Nanobody mutations against a Gemmatimonadota leucine-rich repeat protein

A flat, largely polar surface offers a binder little to bury, and any hydrogen bond or salt bridge made there has to compete with water. That was the problem posed by this site on a leucine-rich repeat domain-containing protein from a Gemmatimonadota bacterium, where serines, threonines and aspartates lay among leucines, a histidine and an arginine. All structures and binding changes described here came from computer modelling, and none was measured.

Target sequence, possibly a single domain of the protein: MLEVFYGATDGEKWNDNTNWLTDEPLGDWYGVSTDAQGNVLALDLGDNALTGSIPAELGNLESLSSLLLHGNSGLTGPLPNDLTGTPLHTFHWYDTGLCAPTDAAFQAWLDSIRDEQGAGDCS

Starting nanobody (VHH), 126 residues: DVQLVESGGGLVQAGGSLRVSCAASGRIFDRWAMGWFRQAPGKEREFVAAIRGYDGKTYYADSVKGRFTISRDSAKNTVYLQMNSLKPEDTAVYYCAAGELVLDDVDEFEEYVYYWGQGTQVTVSS

Predicted structure:
């Protein structure tokens, strides 16, 4: 799953992609936090030269509690509705070209996030 | 994989001092907090103190302010709780915790703890 995210955001060109796509434990990949069982808890990838779009597969990270994408001005397009399946309590995506879908379900999910800081709604 | 191991608990007379330590094996992210909770027999576990990773900001329960000091040695991935002016009501099992301190809200910190230690007993005799 993280491999799809890496490809969709041009991971080869990130400022720091240490250990991504290697045999190292996921918790040792740059910006990745896991629980003791290896479930992904956090992706801390702010200011890291990510470009492209956020793939729907990111919504499959059922334990994802924190997602920091801020400062990646090359990220564009709408956030995938599949993110509503994640239990985020922290979501920073300001200073990006991303936008939030305006449907009621997505907006309710976004409003439920305790620490949310974003770029704005899709028009 | 992260493990938290407490040490330094024991028996001390009221008015005395004790220092407990918590060593983390594995990676603790600098935006996370490490801290301490305690549980006395028959009582709910309660927050004691925390230190935020990226700037070292400290937080204390009202019942321990001025008596307890939390500190961190980031080179050793270890957090310390210096407990001074101990009272019998400080008697509890002290648990090390690591997790997210969302919006600096210590009242909700327990809900965002990802790793717990096994606990160390502190007993304060009168």
């Amino acid at each position: 799953m993280l491999e799809v995210f890496y490809g969709a955001t041009d991971g080869e060109k990130w400022n720091d992609n240490t250990n991504w796509l290697t045999d190292e434990p996921l918790g040792d990949w740059y910006g990745v936090s896991t629980d003791a069982q290896g479930n992904v808890l956090a992706l801390d990838l702010g200011d890291n030269a990510l470009t492209g779009s956020i793939p729907a597969e990111l919504g499959n990270l059922e334990s994802l509690s924190s997602l920091l994408l801020h400062g990646n001005s090359g990220l564009t397009g709408p956030l995938p509705n599949d993110l509503t399946g994640t239990p985020l309590h922290t979501f920073h995506w300001y200073d990006t070209g991303l936008c939030a879908p305006t449907d009621a379900a997505f907006q309710a999910w976004l409003d439920s996030i305790r620490d949310e800081q974003g770029a704005g709604d899709c028009s | 994989d992260v493990q938290l191991v407490e040490s330094g608990g024991g028996l001390v007379q009221a008015g005395g001092s004790l220092r407990v330590s918590c060593a983390a094996s594995g990676r603790i992210f600098d935006r996370w907090a490490m801290g301490w909770f305690r549980q006395a027999p028959g009582k709910e576990r309660e927050f004691v103190a925390a230190i935020r990773g990226y700037d070292g900001k400290t937080y204390y329960a009202d019942s321990v302010k001025g008596r307890f000091t939390i500190s961190r040695d980031s080179a050793k991935n270890t957090v310390y709780l210096q407990m001074n002016s101990l009272k019998p009501e400080d008697t509890a099992v002290y648990y090390c915790a690591a997790g997210e301190l969302v919006l600096d809200d210590v009242d909700e910190f327990e809900e965002y703890v990802y790793y717990w230690g096994q606990g160390t007993q502190v007993t304060v005799s009168s």

Residues are numbered sequentially along each chain, without an antibody numbering scheme. Target residues are always marked as such, and all others belong to the nanobody. In the starting model, CDR1 lay against target S33, D44 and S66, while CDR3 gathered around target H89 and R114 and reached across to target T34 and L41. Each mutant was built on the incumbent, the best design up to that point, and compared with it.

The mutation Y112->P in CDR3 was predicted to diminish binding sharply. The tyrosine had rested against target H89, and with proline the model could not settle on a bound arrangement. Proline removes both the aromatic ring and the backbone NH, so lost packing and a distorted loop were both plausible causes.

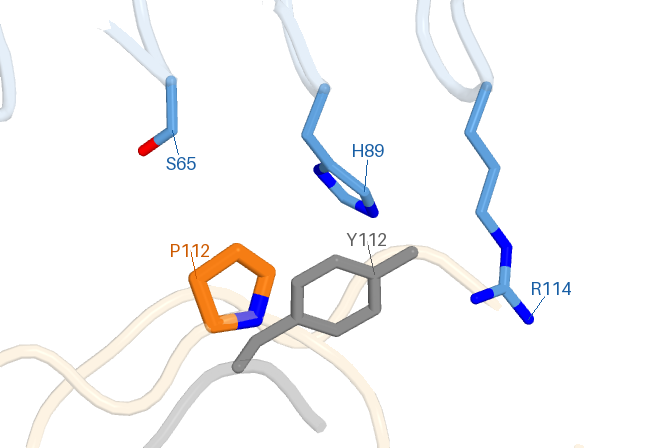
Y112->P near target S65, H89 and R114, with the old side chain in gray, the new one in orange and target residues in blue. Dashes in these pictures mark polar contacts in a single prediction; some don't hold up in repeat predictions, and the text doesn't count them.

With E100->V and V102->P together in CDR3, the modelled interaction became much weaker. E100 had hydrogen-bonded to target H89 and packed against it, and V102 had touched target H89 and R114. The mutant had no reliable placement on the target. Valine cannot make a side-chain hydrogen bond and proline restricts the backbone, but their effects could not be separated.

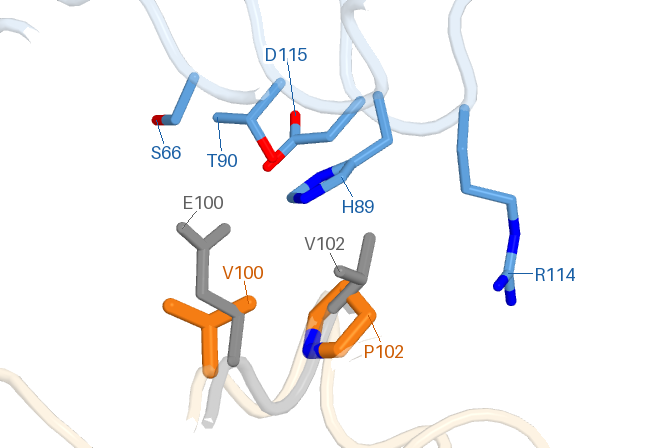
E100->V and V102->P laid onto the incumbent's pose, with target S66, H89, T90, R114 and D115.

Pairing F29->P in CDR1 with E108->I in CDR3 was predicted to boost binding. F29 had packed against target S33, which the proline only grazed. The isoleucine lay against target R114 where the glutamate had formed a salt bridge, and the bridge from D105 to that arginine also disappeared. These contacts did not explain the gain, although proline may have steadied CDR1. The mutant became the incumbent.

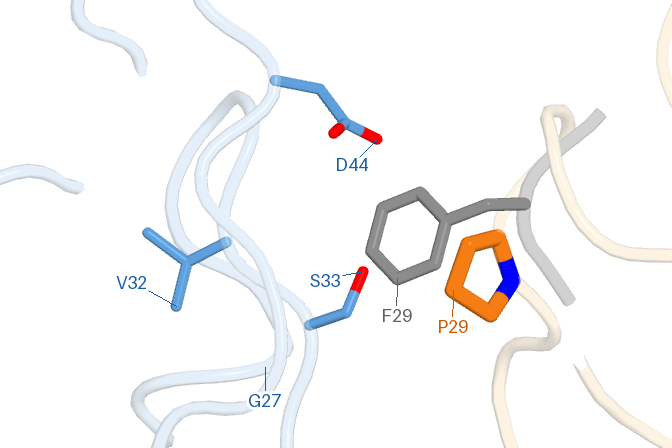
F29->P with target G27, V32, S33 and D44.

L103->F, at the next CDR3 position along from V102, made the modelled interaction weaker. Like the leucine, the phenylalanine packed against target R114 and D115, and Y112 gained contact with the arginine. However, E100 lost its hydrogen bond to target H89, V102 came away from that histidine, and W32 left target L41. The larger ring seemed to unsettle its neighbours in this version of the loop, and leucine was retained.

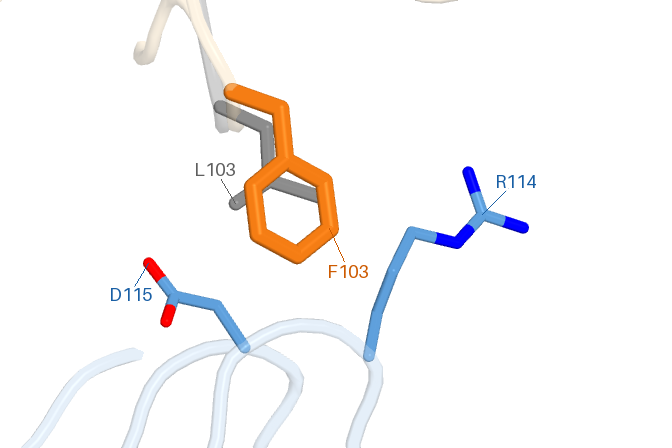
L103->F with target R114 and D115.

The combination of R31->N in CDR1 and L103->H was predicted to be very harmful. R31 had formed a salt bridge with target D44, hydrogen-bonded to target S66 and packed on target L68, while L103 had covered target R114 and D115. No dependable complex emerged for the mutant. Asparagine lacks arginine's charge and reach, and histidine is much more polar than leucine, so either could have been responsible.

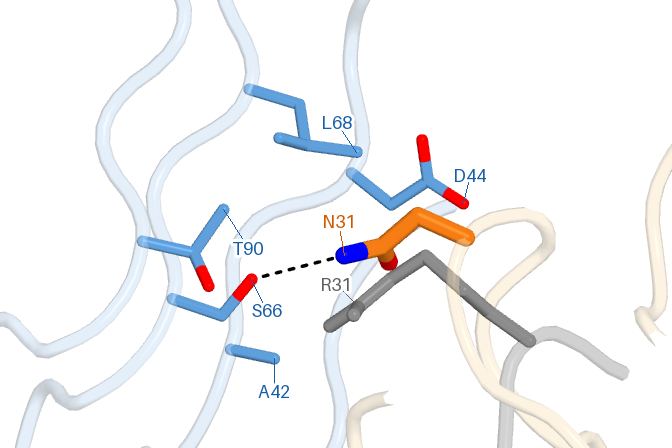
R31->N with target A42, D44, S66, L68 and T90.

V102->T with Y115->F, both in CDR3, was predicted to be harmless, leaving binding about level. Valine had packed on target H89, whereas threonine only brushed it and its neighbours. Y115 had hydrogen-bonded to the backbone of target T34, D35 and A36, and the phenylalanine, with no hydroxyl, kept just a faint contact with target T34. E100 also lost its bond to target H89, while Y114 gained packing on target S65. The tyrosine's hydrogen bonds thus appeared dispensable in this setting. The incumbent stayed.

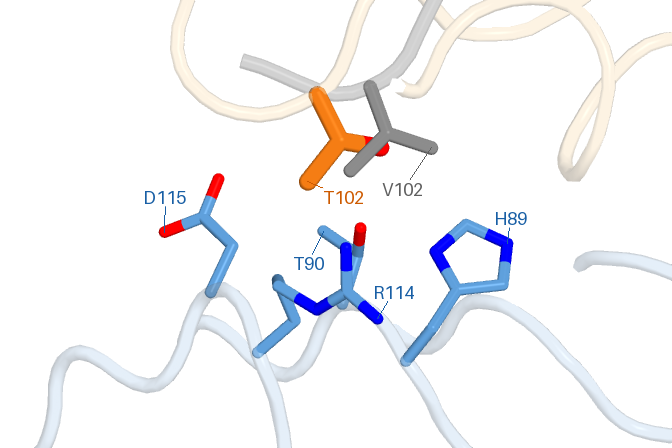
V102->T with target H89, T90, R114 and D115.

When V102->I was combined with L103->F, the modelled interaction grew much stronger. The isoleucine made only light contact with target H89, T90 and D115, and the phenylalanine took over leucine's packing on target R114 and D115. E100 exchanged its hydrogen bond to target H89 for one to target T90, and Y114 gained target S65, though W32 lost target L41 and Y115 lost target D35. Since L103->F alone had been unfavourable on the same background, isoleucine made the difference, perhaps by helping the loop seat the ring. Whether it would have helped beside leucine was not tested. Both mutations were carried forward.

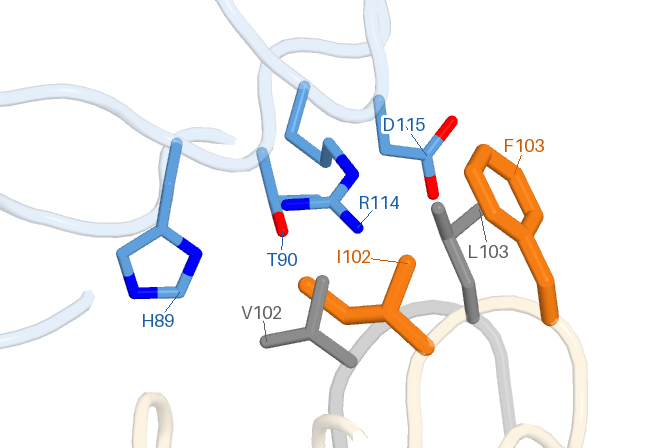
V102->I and L103->F with target H89, T90, R114 and D115.

A large loss of binding was predicted for P29->G with Y115->Q. P29 had only skimmed target S33 and D44, while Y115 had bonded to the backbone of target T34 and packed on target L41. The mutant could not be placed with confidence. Glycine may have loosened CDR1, and glutamine, though able to hydrogen-bond, offered no ring to lay against the target's leucine.

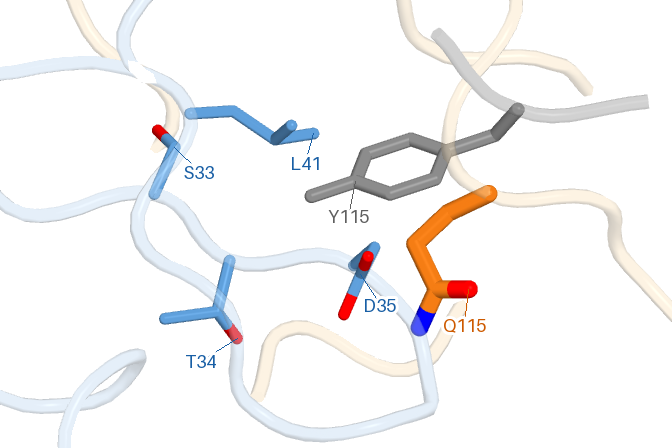
Y115->Q with target S33, T34, D35 and L41.

The reversion I108->E was predicted to be helpful. By this stage the isoleucine scarcely reached target R114. Glutamate restored the salt bridge, and D105 regained its own bridge to the same arginine, while Y112 gave up a hydrogen bond to it. A carboxylate evidently suited this positive side chain better than a hydrocarbon did. The result also hinted that F29->P had driven the earlier paired gain, though the background had since changed. This mutant became the incumbent.

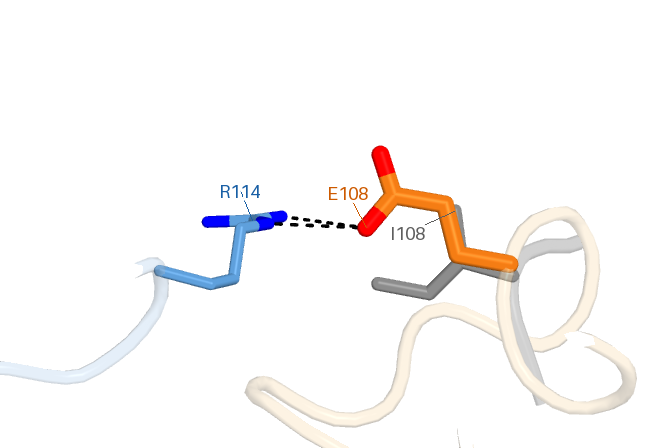
I108->E with target R114.

The modelled interaction was far weaker with P29->L and F103->H. Leucine made no lasting contact where proline had lightly touched target S33 and D44, histidine only grazed target R114 and D115 where phenylalanine had packed, and the nanobody shifted on the target. Both mutants containing H103 had now fared badly, which suggested a preference for a nonpolar side chain there, but each had also carried a CDR1 mutation.

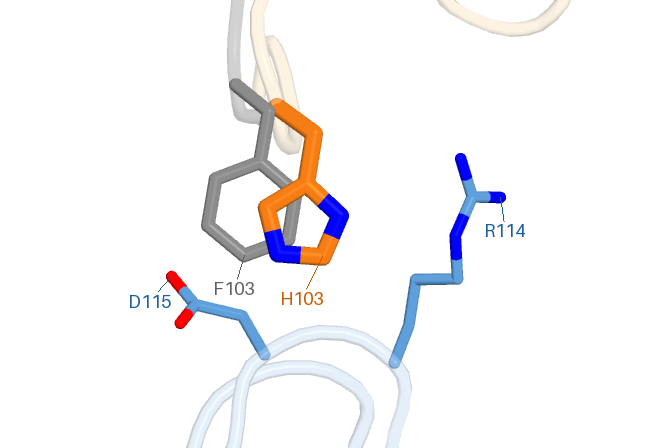
F103->H with target R114 and D115.

W32->Y in CDR1, together with E100->W, was predicted to diminish binding severely. W32 had packed on target S33, and E100 had hydrogen-bonded to target S66 and T90 while lying against target H89. The model found no convincing arrangement for the mutant. A bulky indole probably fitted poorly where a carboxylate had joined hydroxyl-bearing residues, although the smaller ring at position 32 may have contributed.

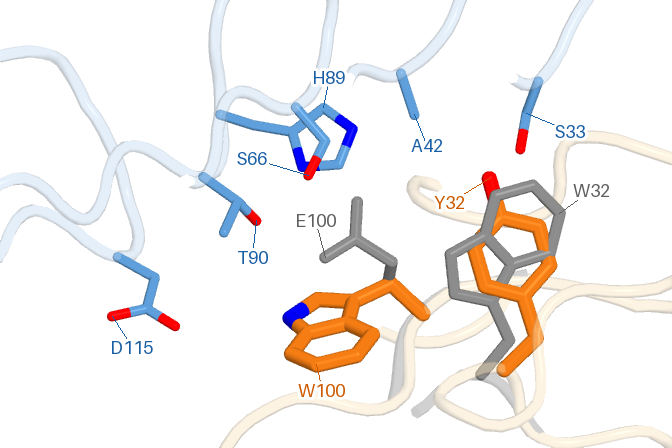
W32->Y and E100->W laid onto the incumbent's pose, with target S33, A42, S66, H89, T90 and D115.

Introducing Y112->Q and Y115->T left the modelled interaction much weaker. This removed the ring lying on target H89, along with the one that packed on target L41 and bonded to the backbone of target T34. The bound position became uncertain. As with the earlier proline and glutamine at these positions, the result was consistent with a need for aromatic bulk.

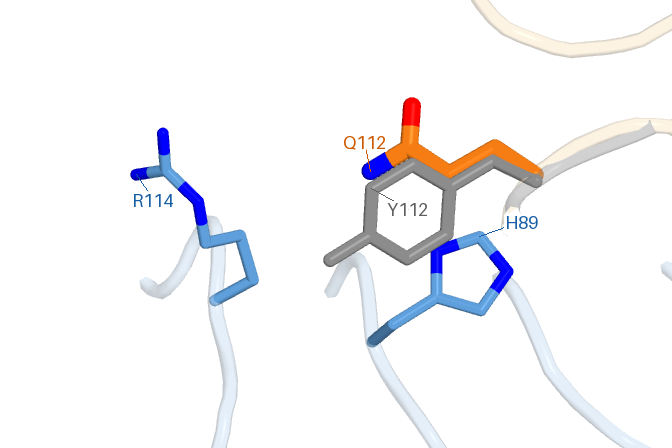
Y112->Q laid onto the incumbent's pose, with target H89 and R114.

For E108->Q with Y114->G, both in CDR3, the prediction was strongly harmful. Neutral glutamine gave up the salt bridge and hardly touched target R114. Y114 had packed on target L41 and S65 and hydrogen-bonded to target H89, and glycine kept only a trace of the leucine contact. The disturbance spread to CDR1, where R31 left target D44 and S66 for a salt bridge with target D115, and W32 lost target S33. New hydrogen bonds from E100 to target H89 and from Y112 to target R114 did not compensate. Y114 may have helped hold both loops in register, but its role was not isolated.

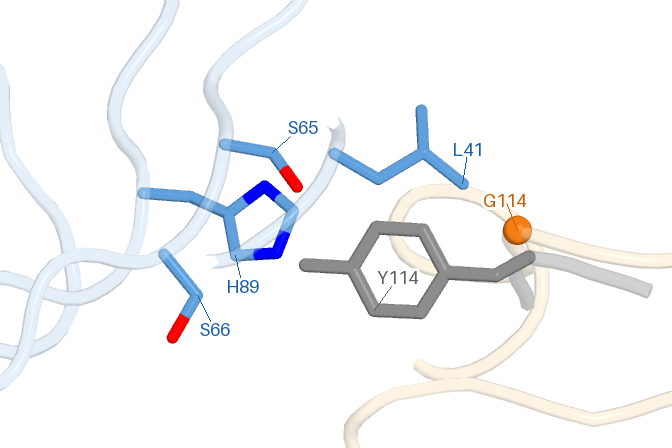
Y114->G with target L41, S65, S66 and H89.

The CDR1 pair R31->H and W32->F was predicted to diminish binding. Histidine kept the hydrogen bond to target S66 and the packing on target L68, but lay against target D44 without a salt bridge. Phenylalanine did not maintain tryptophan's contact with target S33. Nearby, E100 traded packing on target H89 for a hydrogen bond, and Y114 gained packing there. Lost charge and reduced ring size were both reasonable explanations, and the incumbent was kept.

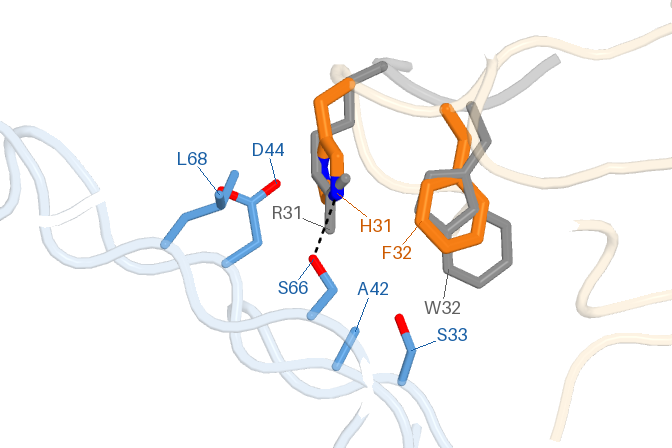
R31->H and W32->F with target S33, A42, D44, S66 and L68.

R27->Y in CDR1 with E108->D made no appreciable difference to predicted binding. R27 had merely brushed target G27, W29, G31 and V32, and tyrosine found no steady partner. The shorter aspartate preserved the salt bridge to target R114, although I102 lost its packing on target H89. Charge seemed to matter more than length at position 108. Neither mutation was adopted.

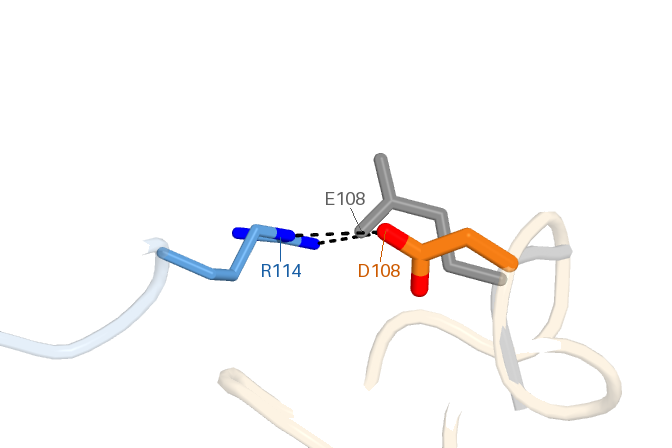
E108->D with target R114.

The best design overall carried F29->P, V102->I and L103->F, with E108 back in place. It was predicted to bind far more strongly than the starting nanobody, and its interface was modelled with confidence.

Final sequence: DVQLVESGGGLVQAGGSLRVSCAASGRIPDRWAMGWFRQAPGKEREFVAAIRGYDGKTYYADSVKGRFTISRDSAKNTVYLQMNSLKPEDTAVYYCAAGELIFDDVDEFEEYVYYWGQGTQVTVSS

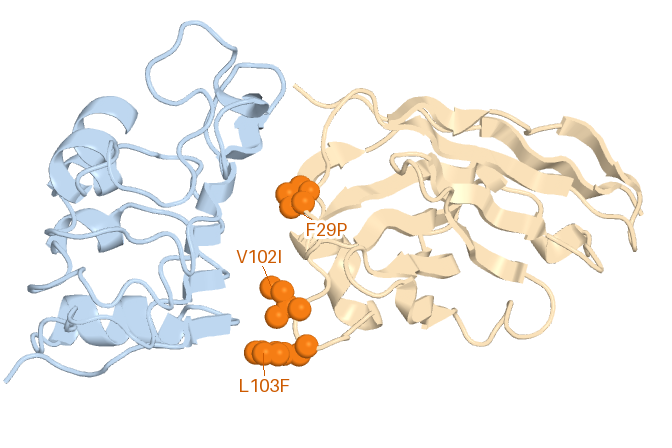
The whole final complex, with the target in pale blue, the nanobody in pale orange and side chains that differ from the start as orange spheres.

The predictions favoured a CDR3 that surrounded target H89 and R114 with complementary chemistry. Acidic side chains at 105 and 108 paired with the arginine, and either glutamate or aspartate appeared to serve at 108. Nonpolar I102 and F103 covered target H89, R114 and D115, with the phenylalanine favoured only alongside the isoleucine. E100 bonded to target S66 and T90, Y112 and Y114 met target H89, and Y114 and Y115 covered target L41, where the ring at 115 seemed more important than its hydroxyl. In CDR1, the models favoured a long positive side chain at 31 for target D44, tryptophan at 32 for target S33 and probably proline at 29, while position 27 looked tolerant.

The predictions argued against proline at 112 or 102, histidine at 103, hydrophobic replacements for E100, loss of charge at 31 or 108, and removal of the rings at 112, 114 and 115. Most of these warnings came from paired mutations, so they applied more firmly to the combinations tested than to any single residue.